# Fitting an antibody to a Teredinibacter turnerae lipoprotein

How do you grip a surface where acidic, basic and oily side chains lie close together, among loops of exposed backbone? Covering a hydrophobic group is usually favorable, but covering a polar one strips away water that something must replace. That is the problem posed by our target, a putative lipoprotein from Teredinibacter turnerae.

Here is the target sequence, which may be one domain of the protein: MHKRTLLVIALVFTVITGCSRHSELHEAMETMGDSFKAMRNETDKAKLQEELAAFKGALDIAIQQKIMPEDQSVFDEGMKKTQEALAQLEAAVASGNDAAIAEALKKVGGFRKEFHEKLGVK

And here is our starting binder, an antibody Fv: VH: QVQLQQSGPELVRPGVSVKISCKGSGHTFTSSPMHWVRQSHVKSLEWIGVIRPGNGKTNYNQRFKGKATMTVDKSSSTAYLELARLTSEDSAIYYCSRDGIFGPSGLDYWGQGTTLTVSS VL: DIMLTQSPLSLPVSLGDQASISCRSSQGLLDSSGINWLEWYLQKPGQSPKLLIYKASNRLSGVPDRFSGSGSGTDFILKISRVEAEDLGVYYCFQVLQTPYTFGGGTKLEIK

In silico complex, binder last:
């Protein structure tokens, strides 16, 4: 069991290192994107909570990171708005109300789109 | 796998304009700001400016305002640098470079350079 | 504009030597978050510059660990613990604290 888990971790790390240059921020942003996509298509509450926890953990890492000073204020505002929307999503998931979850996911996605547009990247 | 392929060398007379291209591949073109840098014997490396391909916004080094115009064509994943009213002082190698924005800060991938020679 | 002054202009070395290259900034590059916005680039003969170090001390993935960046504020150093033939070329520091972004004049690392 342990040996197979360690092999999978090593393989994933090797593929990532070989394909592109990475930073802690880049990996956090990628995890948030993957977790968001997974939550949009998920109806099981336990799986939603797992993806939400992954998103939250990645967001906590991203908030601590610094990008070039020219872009920092837009990035910080985007991270703050995402954090506030995430709190609303956490409450919606806890309530189990699918309509509230869908609405909160739209807010999270909307703020992600907004700050990427302000940075001039997609 | 990220590659920035620039247009070939230019030999031109003073007073004309030139347009240098930089085609990106191996990454999402609109996810990374594009910088332009020139290199001459006299001034070495000089930052010209940055263009954000997602919305076309630019920030120019003041010394190149009126000389340089940066544009992008998202459909062809190509950035352009136009240089106007050329003089011999504009003879240099011109580079495009990608900004990793959410990756490592810095110009992590560079084009091969386009040599511009302005001769009388 | 922030001016970067590199020294020495030329640094002759033997393979296996340690090398140190200095970059001095006309104003501090440390921001309010404690980050120094200085980068190091290597340009090998006939090639474009390549990023080695960002935020003064962080090696880009794939850069050998014999390269290390240090310093804060106005004074920065790039060290190469054991120079190899592939390390030869011109080293540039580059500040990205504020526009216009500016390069140092370069330091040529060459074999003697």

Every structure and binding effect here is inferred by computation, and none is observed in an experiment. Residues are numbered sequentially along each chain, without an antibody numbering scheme.

In the starting model, heavy-chain CDR-H3 sets F102 among the target's L25, M29, F75, F115 and L119. Heavy-chain R52 pairs with target E70 and D71, and the light chain lies along target K66 to E70. Each round mutates the best design so far, which we call the incumbent.

## Round 1: heavy-chain N59Q

For the binder carrying heavy-chain N59Q, predicted association with the target is disfavored relative to the incumbent. This CDR-H2 asparagine only grazes target E70. Glutamine offers the same amide on a longer arm, but the variant has no reliable modelled pose, so the contacts cannot explain the loss. We keep the starting design.

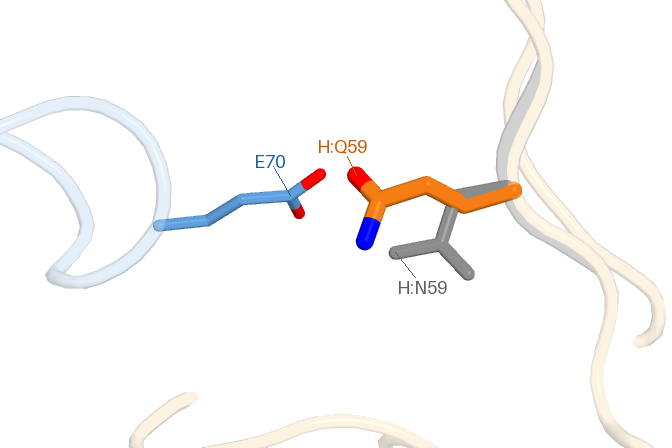
Heavy-chain N59Q is laid onto the earlier pose near target E70, with the old side chain gray, the new one orange and the target blue. Throughout, dashed lines are the polar contacts of just the one model drawn; only those that persist from model to model count as bonds in the text.

## Round 2: heavy-chain G54D

With heavy-chain G54D on the binder, predicted affinity decreases. G54, in CDR-H2, makes a backbone-to-backbone hydrogen bond with target G120. A carboxylate may be hard to accommodate so near the target's main chain, though that is a guess, because the variant cannot be placed with confidence. Glycine stays.

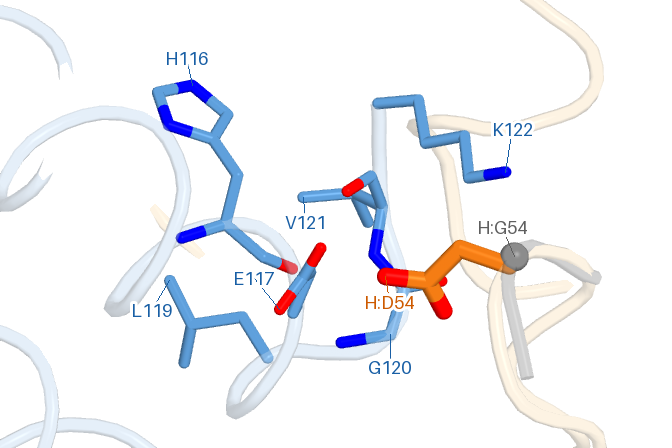
Heavy-chain G54D is laid onto the earlier pose beside target E117, G120 and K122.

## Round 3: heavy-chain D99Q + light-chain Y101P

Heavy-chain D99Q + light-chain Y101P leaves computed affinity diminished versus the incumbent. The CDR-H3 aspartate only brushes target M68, whereas the CDR-L3 tyrosine rests against M68 and hydrogen-bonds to target E70. Proline has neither the aromatic ring nor the hydroxyl, which makes it the natural suspect. But the mutations come together and the new pose is uncertain, so we cannot assign blame. Both are dropped.

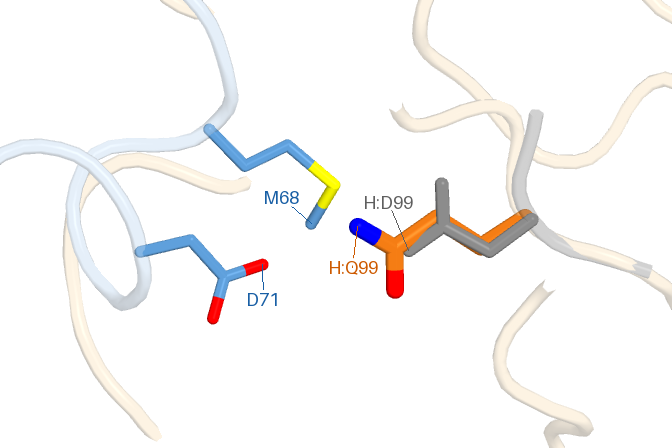
Heavy-chain D99Q is laid onto the earlier pose near target M68 and D71.

## Round 4: heavy-chain N55Q

The heavy-chain N55Q variant's engagement with the target is predicted to fade. N55, in CDR-H2, hydrogen-bonds to the backbone of target E117 and lies against G120. A backbone partner has little freedom to move, so a longer amide may overshoot it, although we have no dependable pose to check. We keep asparagine.

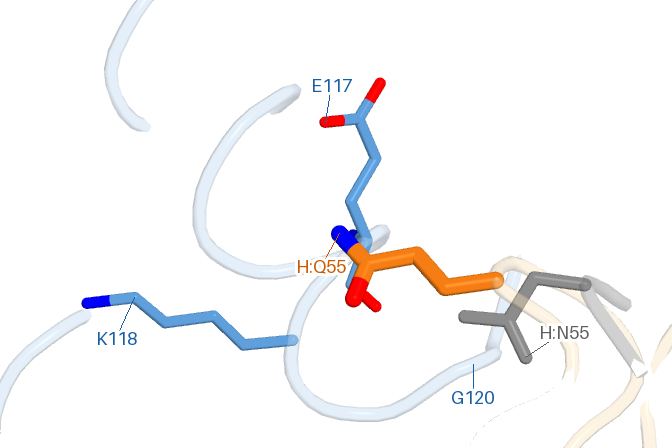
Heavy-chain N55Q appears with target E117, K118 and G120.

## Round 5: light-chain T99N

For the binder carrying light-chain T99N, modelled association is disfavored. This CDR-L3 threonine makes only glancing contact with target E70, and the asparagine variant yields no trustworthy pose. The loss goes unexplained, and the starting design remains the incumbent.

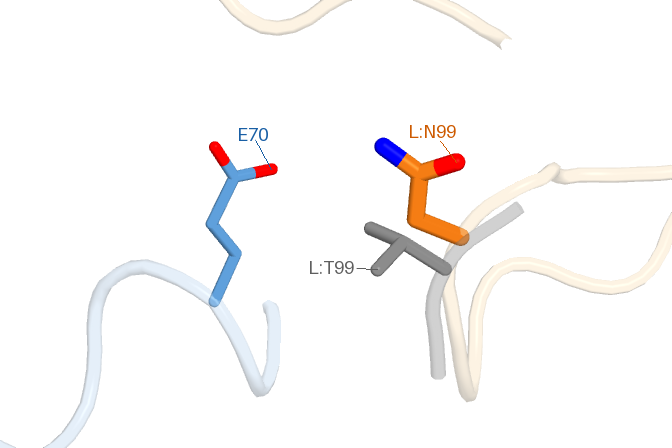
Light-chain T99N is shown beside target E70.

## Round 6: heavy-chain I101F

With heavy-chain I101F, predicted affinity roughly matches the incumbent's. The CDR-H3 isoleucine lies against target L119 and V121. Phenylalanine keeps those contacts and reaches target D71, while heavy-chain T30 gains packing against target K122. Either hydrophobic side chain seems to serve, and the added contact brings no clear gain. Isoleucine stays.

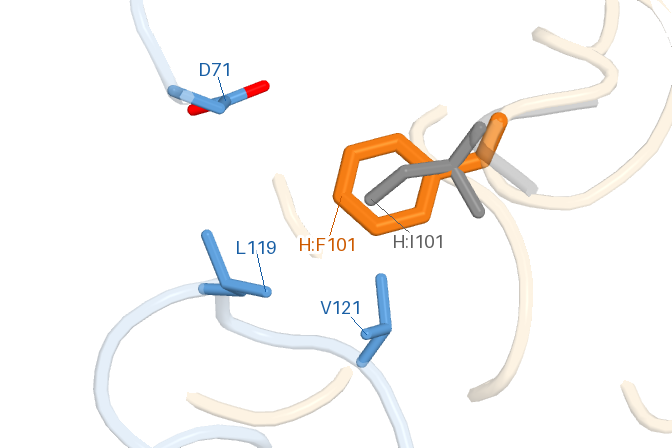
Heavy-chain I101F appears with target D71, L119 and V121, with the old binder laid onto the new pose.

## Round 7: heavy-chain D99S + F102Y

Heavy-chain D99S + F102Y leaves computed affinity improved over the incumbent. Both sit in CDR-H3. At position 99, a marginal contact with target M68 gives way to no lasting contact at all. At 102, tyrosine keeps the backbone hydrogen bonds to target S23 and H26 and still nestles against L25, M29 and F75. Its other packing shifts from target F115 and L119 to H26 and H116, and it gains a hydrogen bond to H116.

That suggests a hydrophobic pocket with a polar partner for the hydroxyl. Yet removing the aspartate's charge could also help, and this round cannot separate the effects. Both mutations go into the new incumbent.

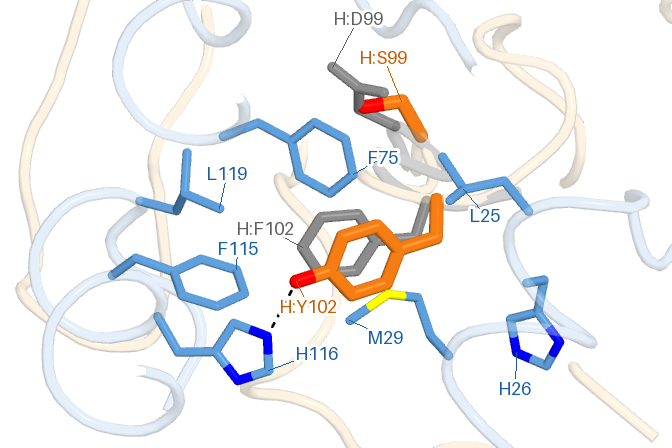
Heavy-chain D99S + F102Y is shown with target L25, H26, M29, F75 and H116.

## Round 8: heavy-chain P33K

The heavy-chain P33K variant's engagement is predicted to intensify. In the incumbent, this CDR-H1 proline scarcely reaches target V121. Lysine forms salt bridges with target E70 and D71, and those adjacent carboxylates plausibly welcome a positive charge alongside heavy-chain R52. Elsewhere, heavy-chain Y102 gains contact with target L119, while target G120 loses its packing with heavy-chain R52 and its hydrogen bond with heavy-chain G54. The trade appears worthwhile, and we carry K33 forward.

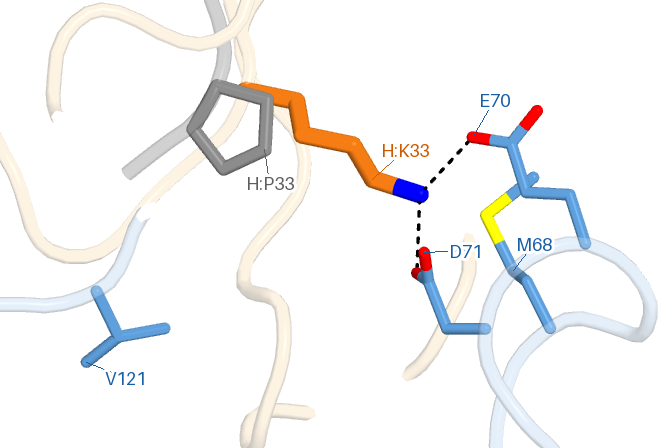
Heavy-chain P33K appears with target M68, E70, D71 and V121.

## Round 9: heavy-chain G54F

For the binder carrying heavy-chain G54F, predicted association is on par with the incumbent. Glycine now only skims target G120, whereas phenylalanine spreads across E117, G120, V121 and K122. Heavy-chain R52 and light-chain W37 gain packing against target G120 and K66, respectively, but heavy-chain I101 loses target L119.

So a large side chain can fit here. Aspartate's earlier trouble may have been charge more than size, though it was tested in a different background. We keep glycine.

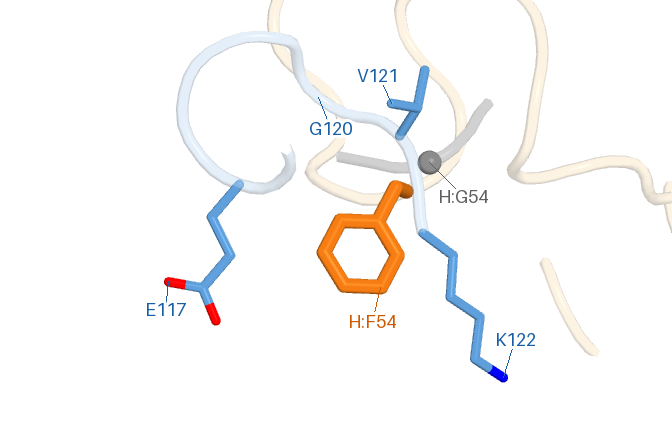
Heavy-chain G54F is shown with target E117, G120, V121 and K122.

## Round 10: heavy-chain T30S + light-chain Y101E

With heavy-chain T30S + light-chain Y101E, predicted affinity decreases. The CDR-H1 threonine holds target K122 through packing and a backbone hydrogen bond, while serine merely brushes G120 to K122. In the light chain, glutamate gives up tyrosine's contacts with target M68 and E70, and may be repelled by E70. Either change could account for the result, and neither is kept.

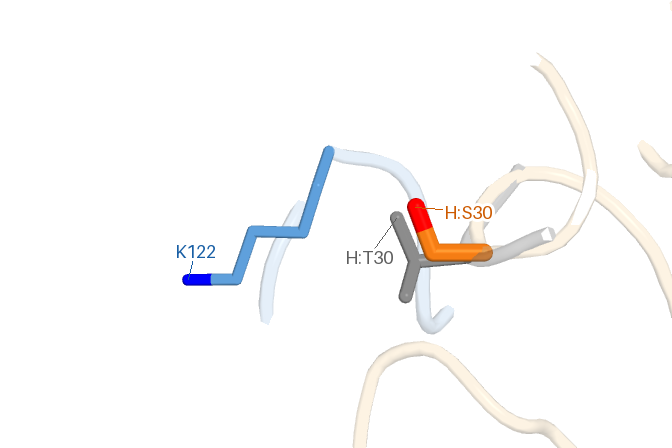
Heavy-chain T30S appears beside target K122, with the old binder laid onto the new pose.

## Round 11: light-chain L97I

Light-chain L97I retains about the incumbent's computed affinity. At this CDR-L3 position, leucine and isoleucine both just graze target P69. Exchanging isomers at the edge of an interface might well change little, and the incumbent stands.

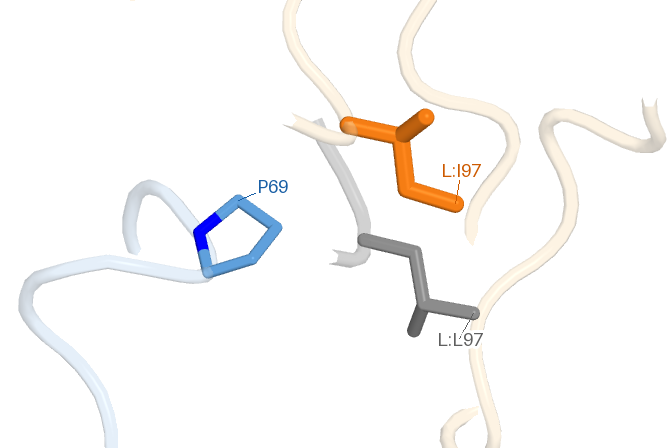
Light-chain L97I is shown near target P69.

## Round 12: heavy-chain G100E

The heavy-chain G100E variant's engagement is expected to intensify. This CDR-H3 glycine has no persistent target contact, and glutamate only brushes target H22, S23 and H26, so the contacts do not explain the gain. Replacing glycine might steady the loop, or the charge might suit nearby target R21, but both ideas are conjecture. E100 joins the incumbent.

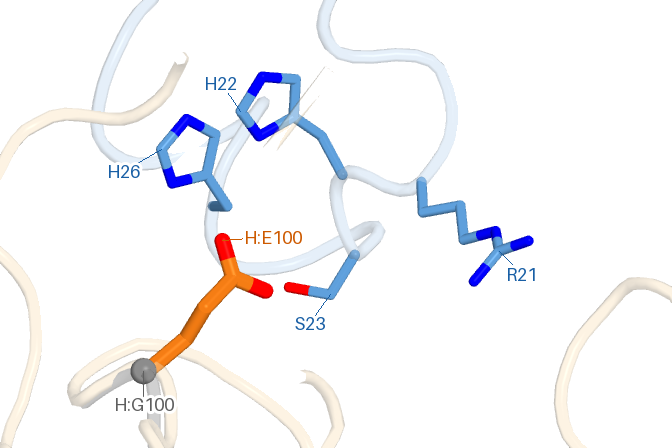
Heavy-chain G100E appears with target R21, H22, S23 and H26.

## Round 13: heavy-chain E100P + Y102L

For the binder carrying heavy-chain E100P + Y102L, modelled association is disfavored. Proline loses glutamate's faint contacts. Leucine still meets target L25, F75 and V121, but it gives up M29 and L119, along with the hydrogen bonds to S23, H26 and H116. Leucine may fill the pocket poorly, proline may distort the loop, or both. We keep E100 and Y102.

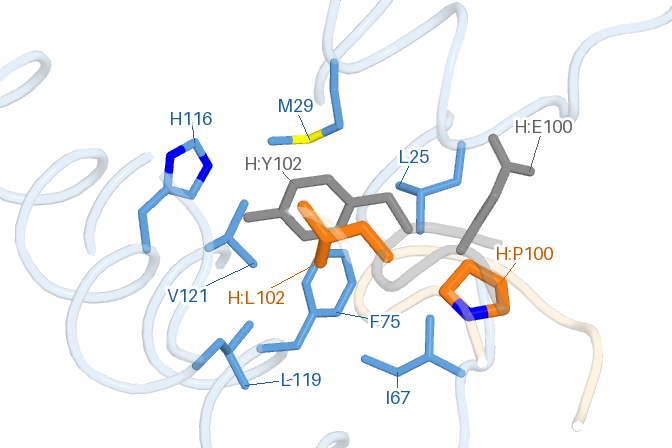
Heavy-chain E100P + Y102L is shown with target L25, M29, F75, H116, L119 and V121.

## Round 14: heavy-chain K33P

With heavy-chain K33P, predicted affinity decreases sharply. Restoring the original proline removes the salt bridges to target E70 and D71 and leaves this position without a stable contact. Heavy-chain T30 also lets go of target K122, and target V121 loses heavy-chain Y102 while gaining heavy-chain S31. We have now tested this exchange in both directions, and both favor lysine, so it stays.

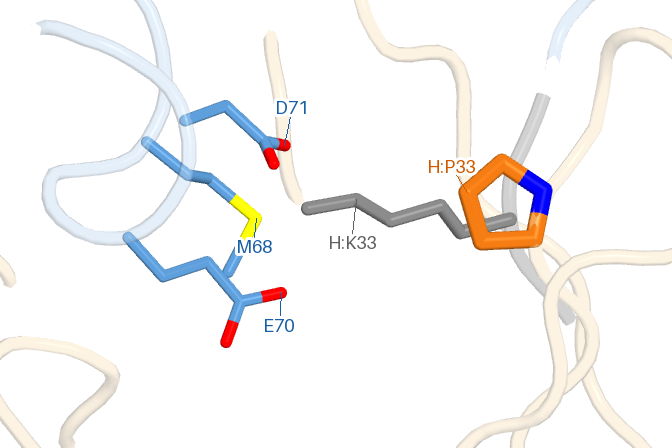
Heavy-chain K33P appears with target M68, E70 and D71.

## Round 15: heavy-chain R52M

Heavy-chain R52M leaves computed affinity greatly diminished. The CDR-H2 arginine forms salt bridges with target E70 and D71 and hydrogen-bonds to the backbone of L119. Methionine, long but uncharged, simply rests against target G120. Hydrogen bonds appear from heavy-chain G54 to target G120 and from light-chain S33 to target K66, while heavy-chain Y102 loses packing against target H116. Apparently neither the new bonds nor heavy-chain K33 can stand in for the arginine, which we keep.

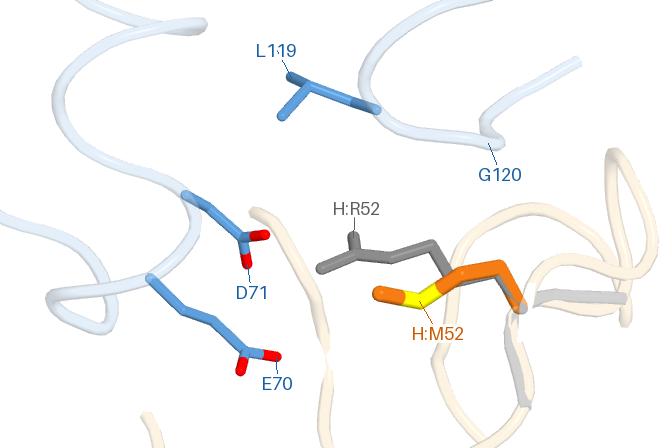
Heavy-chain R52M is shown with target E70, D71, L119 and G120, with the old binder laid onto the new pose.

## Round 16: heavy-chain E100L + G103V

The heavy-chain E100L + G103V variant's engagement is predicted to fade. Leucine loses glutamate's light touch on the target. G103, also in CDR-H3, skims target S23, L25, K66 and I67, whereas valine settles against S23.

The effects spread. Heavy-chain P104 gains target I67 and M68, but heavy-chain Y102 loses packing with target H116, light-chain Y101 loses target M68, and light-chain K55 loses its hydrogen bond to target K66. The loop may be shifting, though we cannot say which mutation is responsible. Both are dropped.

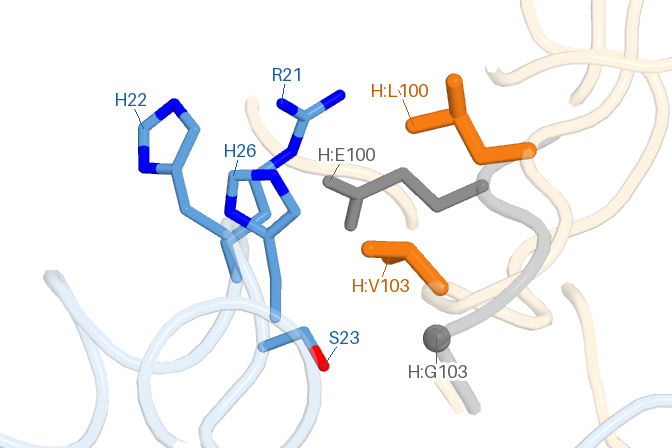
Heavy-chain E100L + G103V appears with target R21, H22, S23 and H26.

## Round 17: heavy-chain Y102S

For the binder carrying heavy-chain Y102S, predicted association is strongly disfavored. Serine touches target L25 and H26, keeps the backbone bond to H26 and adds a side-chain hydrogen bond there. Heavy-chain G54 also regains its bond to target G120. But the contacts with target S23, M29, F75, H116, L119 and V121 disappear. This lone mutation suggests that new hydrogen bonds cannot make up for a vacated pocket. Tyrosine stays.

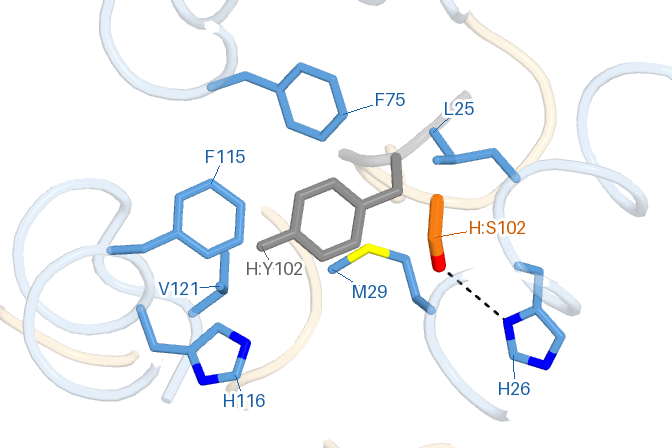
Heavy-chain Y102S is shown with target L25, H26, M29, F75, H116 and V121.

## What this target wants from a binder

The overall best design carries heavy-chain P33K + D99S + G100E + F102Y. It is predicted to bind far better than the start, and its interface is modelled with confidence.

Here is its sequence: VH: QVQLQQSGPELVRPGVSVKISCKGSGHTFTSSKMHWVRQSHVKSLEWIGVIRPGNGKTNYNQRFKGKATMTVDKSSSTAYLELARLTSEDSAIYYCSRSEIYGPSGLDYWGQGTTLTVSS VL: DIMLTQSPLSLPVSLGDQASISCRSSQGLLDSSGINWLEWYLQKPGQSPKLLIYKASNRLSGVPDRFSGSGSGTDFILKISRVEAEDLGVYYCFQVLQTPYTFGGGTKLEIK

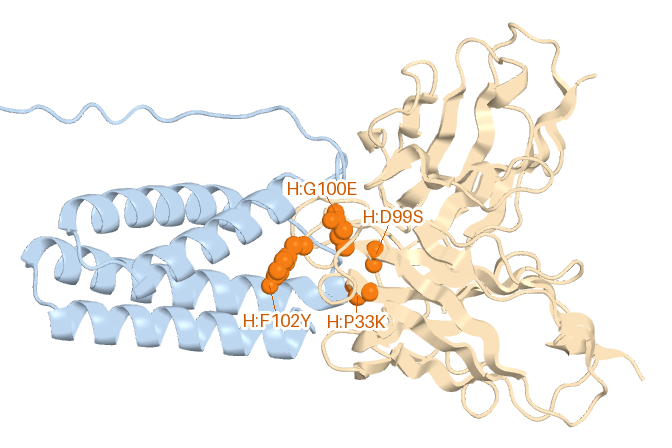
The final complex shows the target in pale blue, the binder in pale orange, and the side chains that differ from the start as orange spheres.

So what do we take away? The predictions favor positive charge facing target E70 and D71, supplied by both heavy-chain K33 and R52. They also favor a large aromatic at heavy-chain 102, where tyrosine lies among target L25, M29 and F75 and hydrogen-bonds to H116, although its advantage over phenylalanine is never separated from D99S. Glutamate is preferred to glycine at heavy-chain 100, for reasons that remain unclear.

Around that core, the models favor asparagine at heavy-chain 55 and accept either isoleucine or phenylalanine at heavy-chain 101. Heavy-chain T30 and light-chain Y101 look worth keeping, on the evidence of paired mutations only. Light-chain W37 covers target K66 to P69 but goes untested.

Above all, the predictions argue against removing either positive charge or shrinking heavy-chain 102 to serine. They also disfavor aspartate at heavy-chain 54 and the seemingly mild changes tried at heavy-chain 55 and 59 and light-chain 99. Extra aromatic bulk at heavy-chain 54 or 101 adds contact without a predicted gain: the models favor side chains whose chemistry matches the patch they face.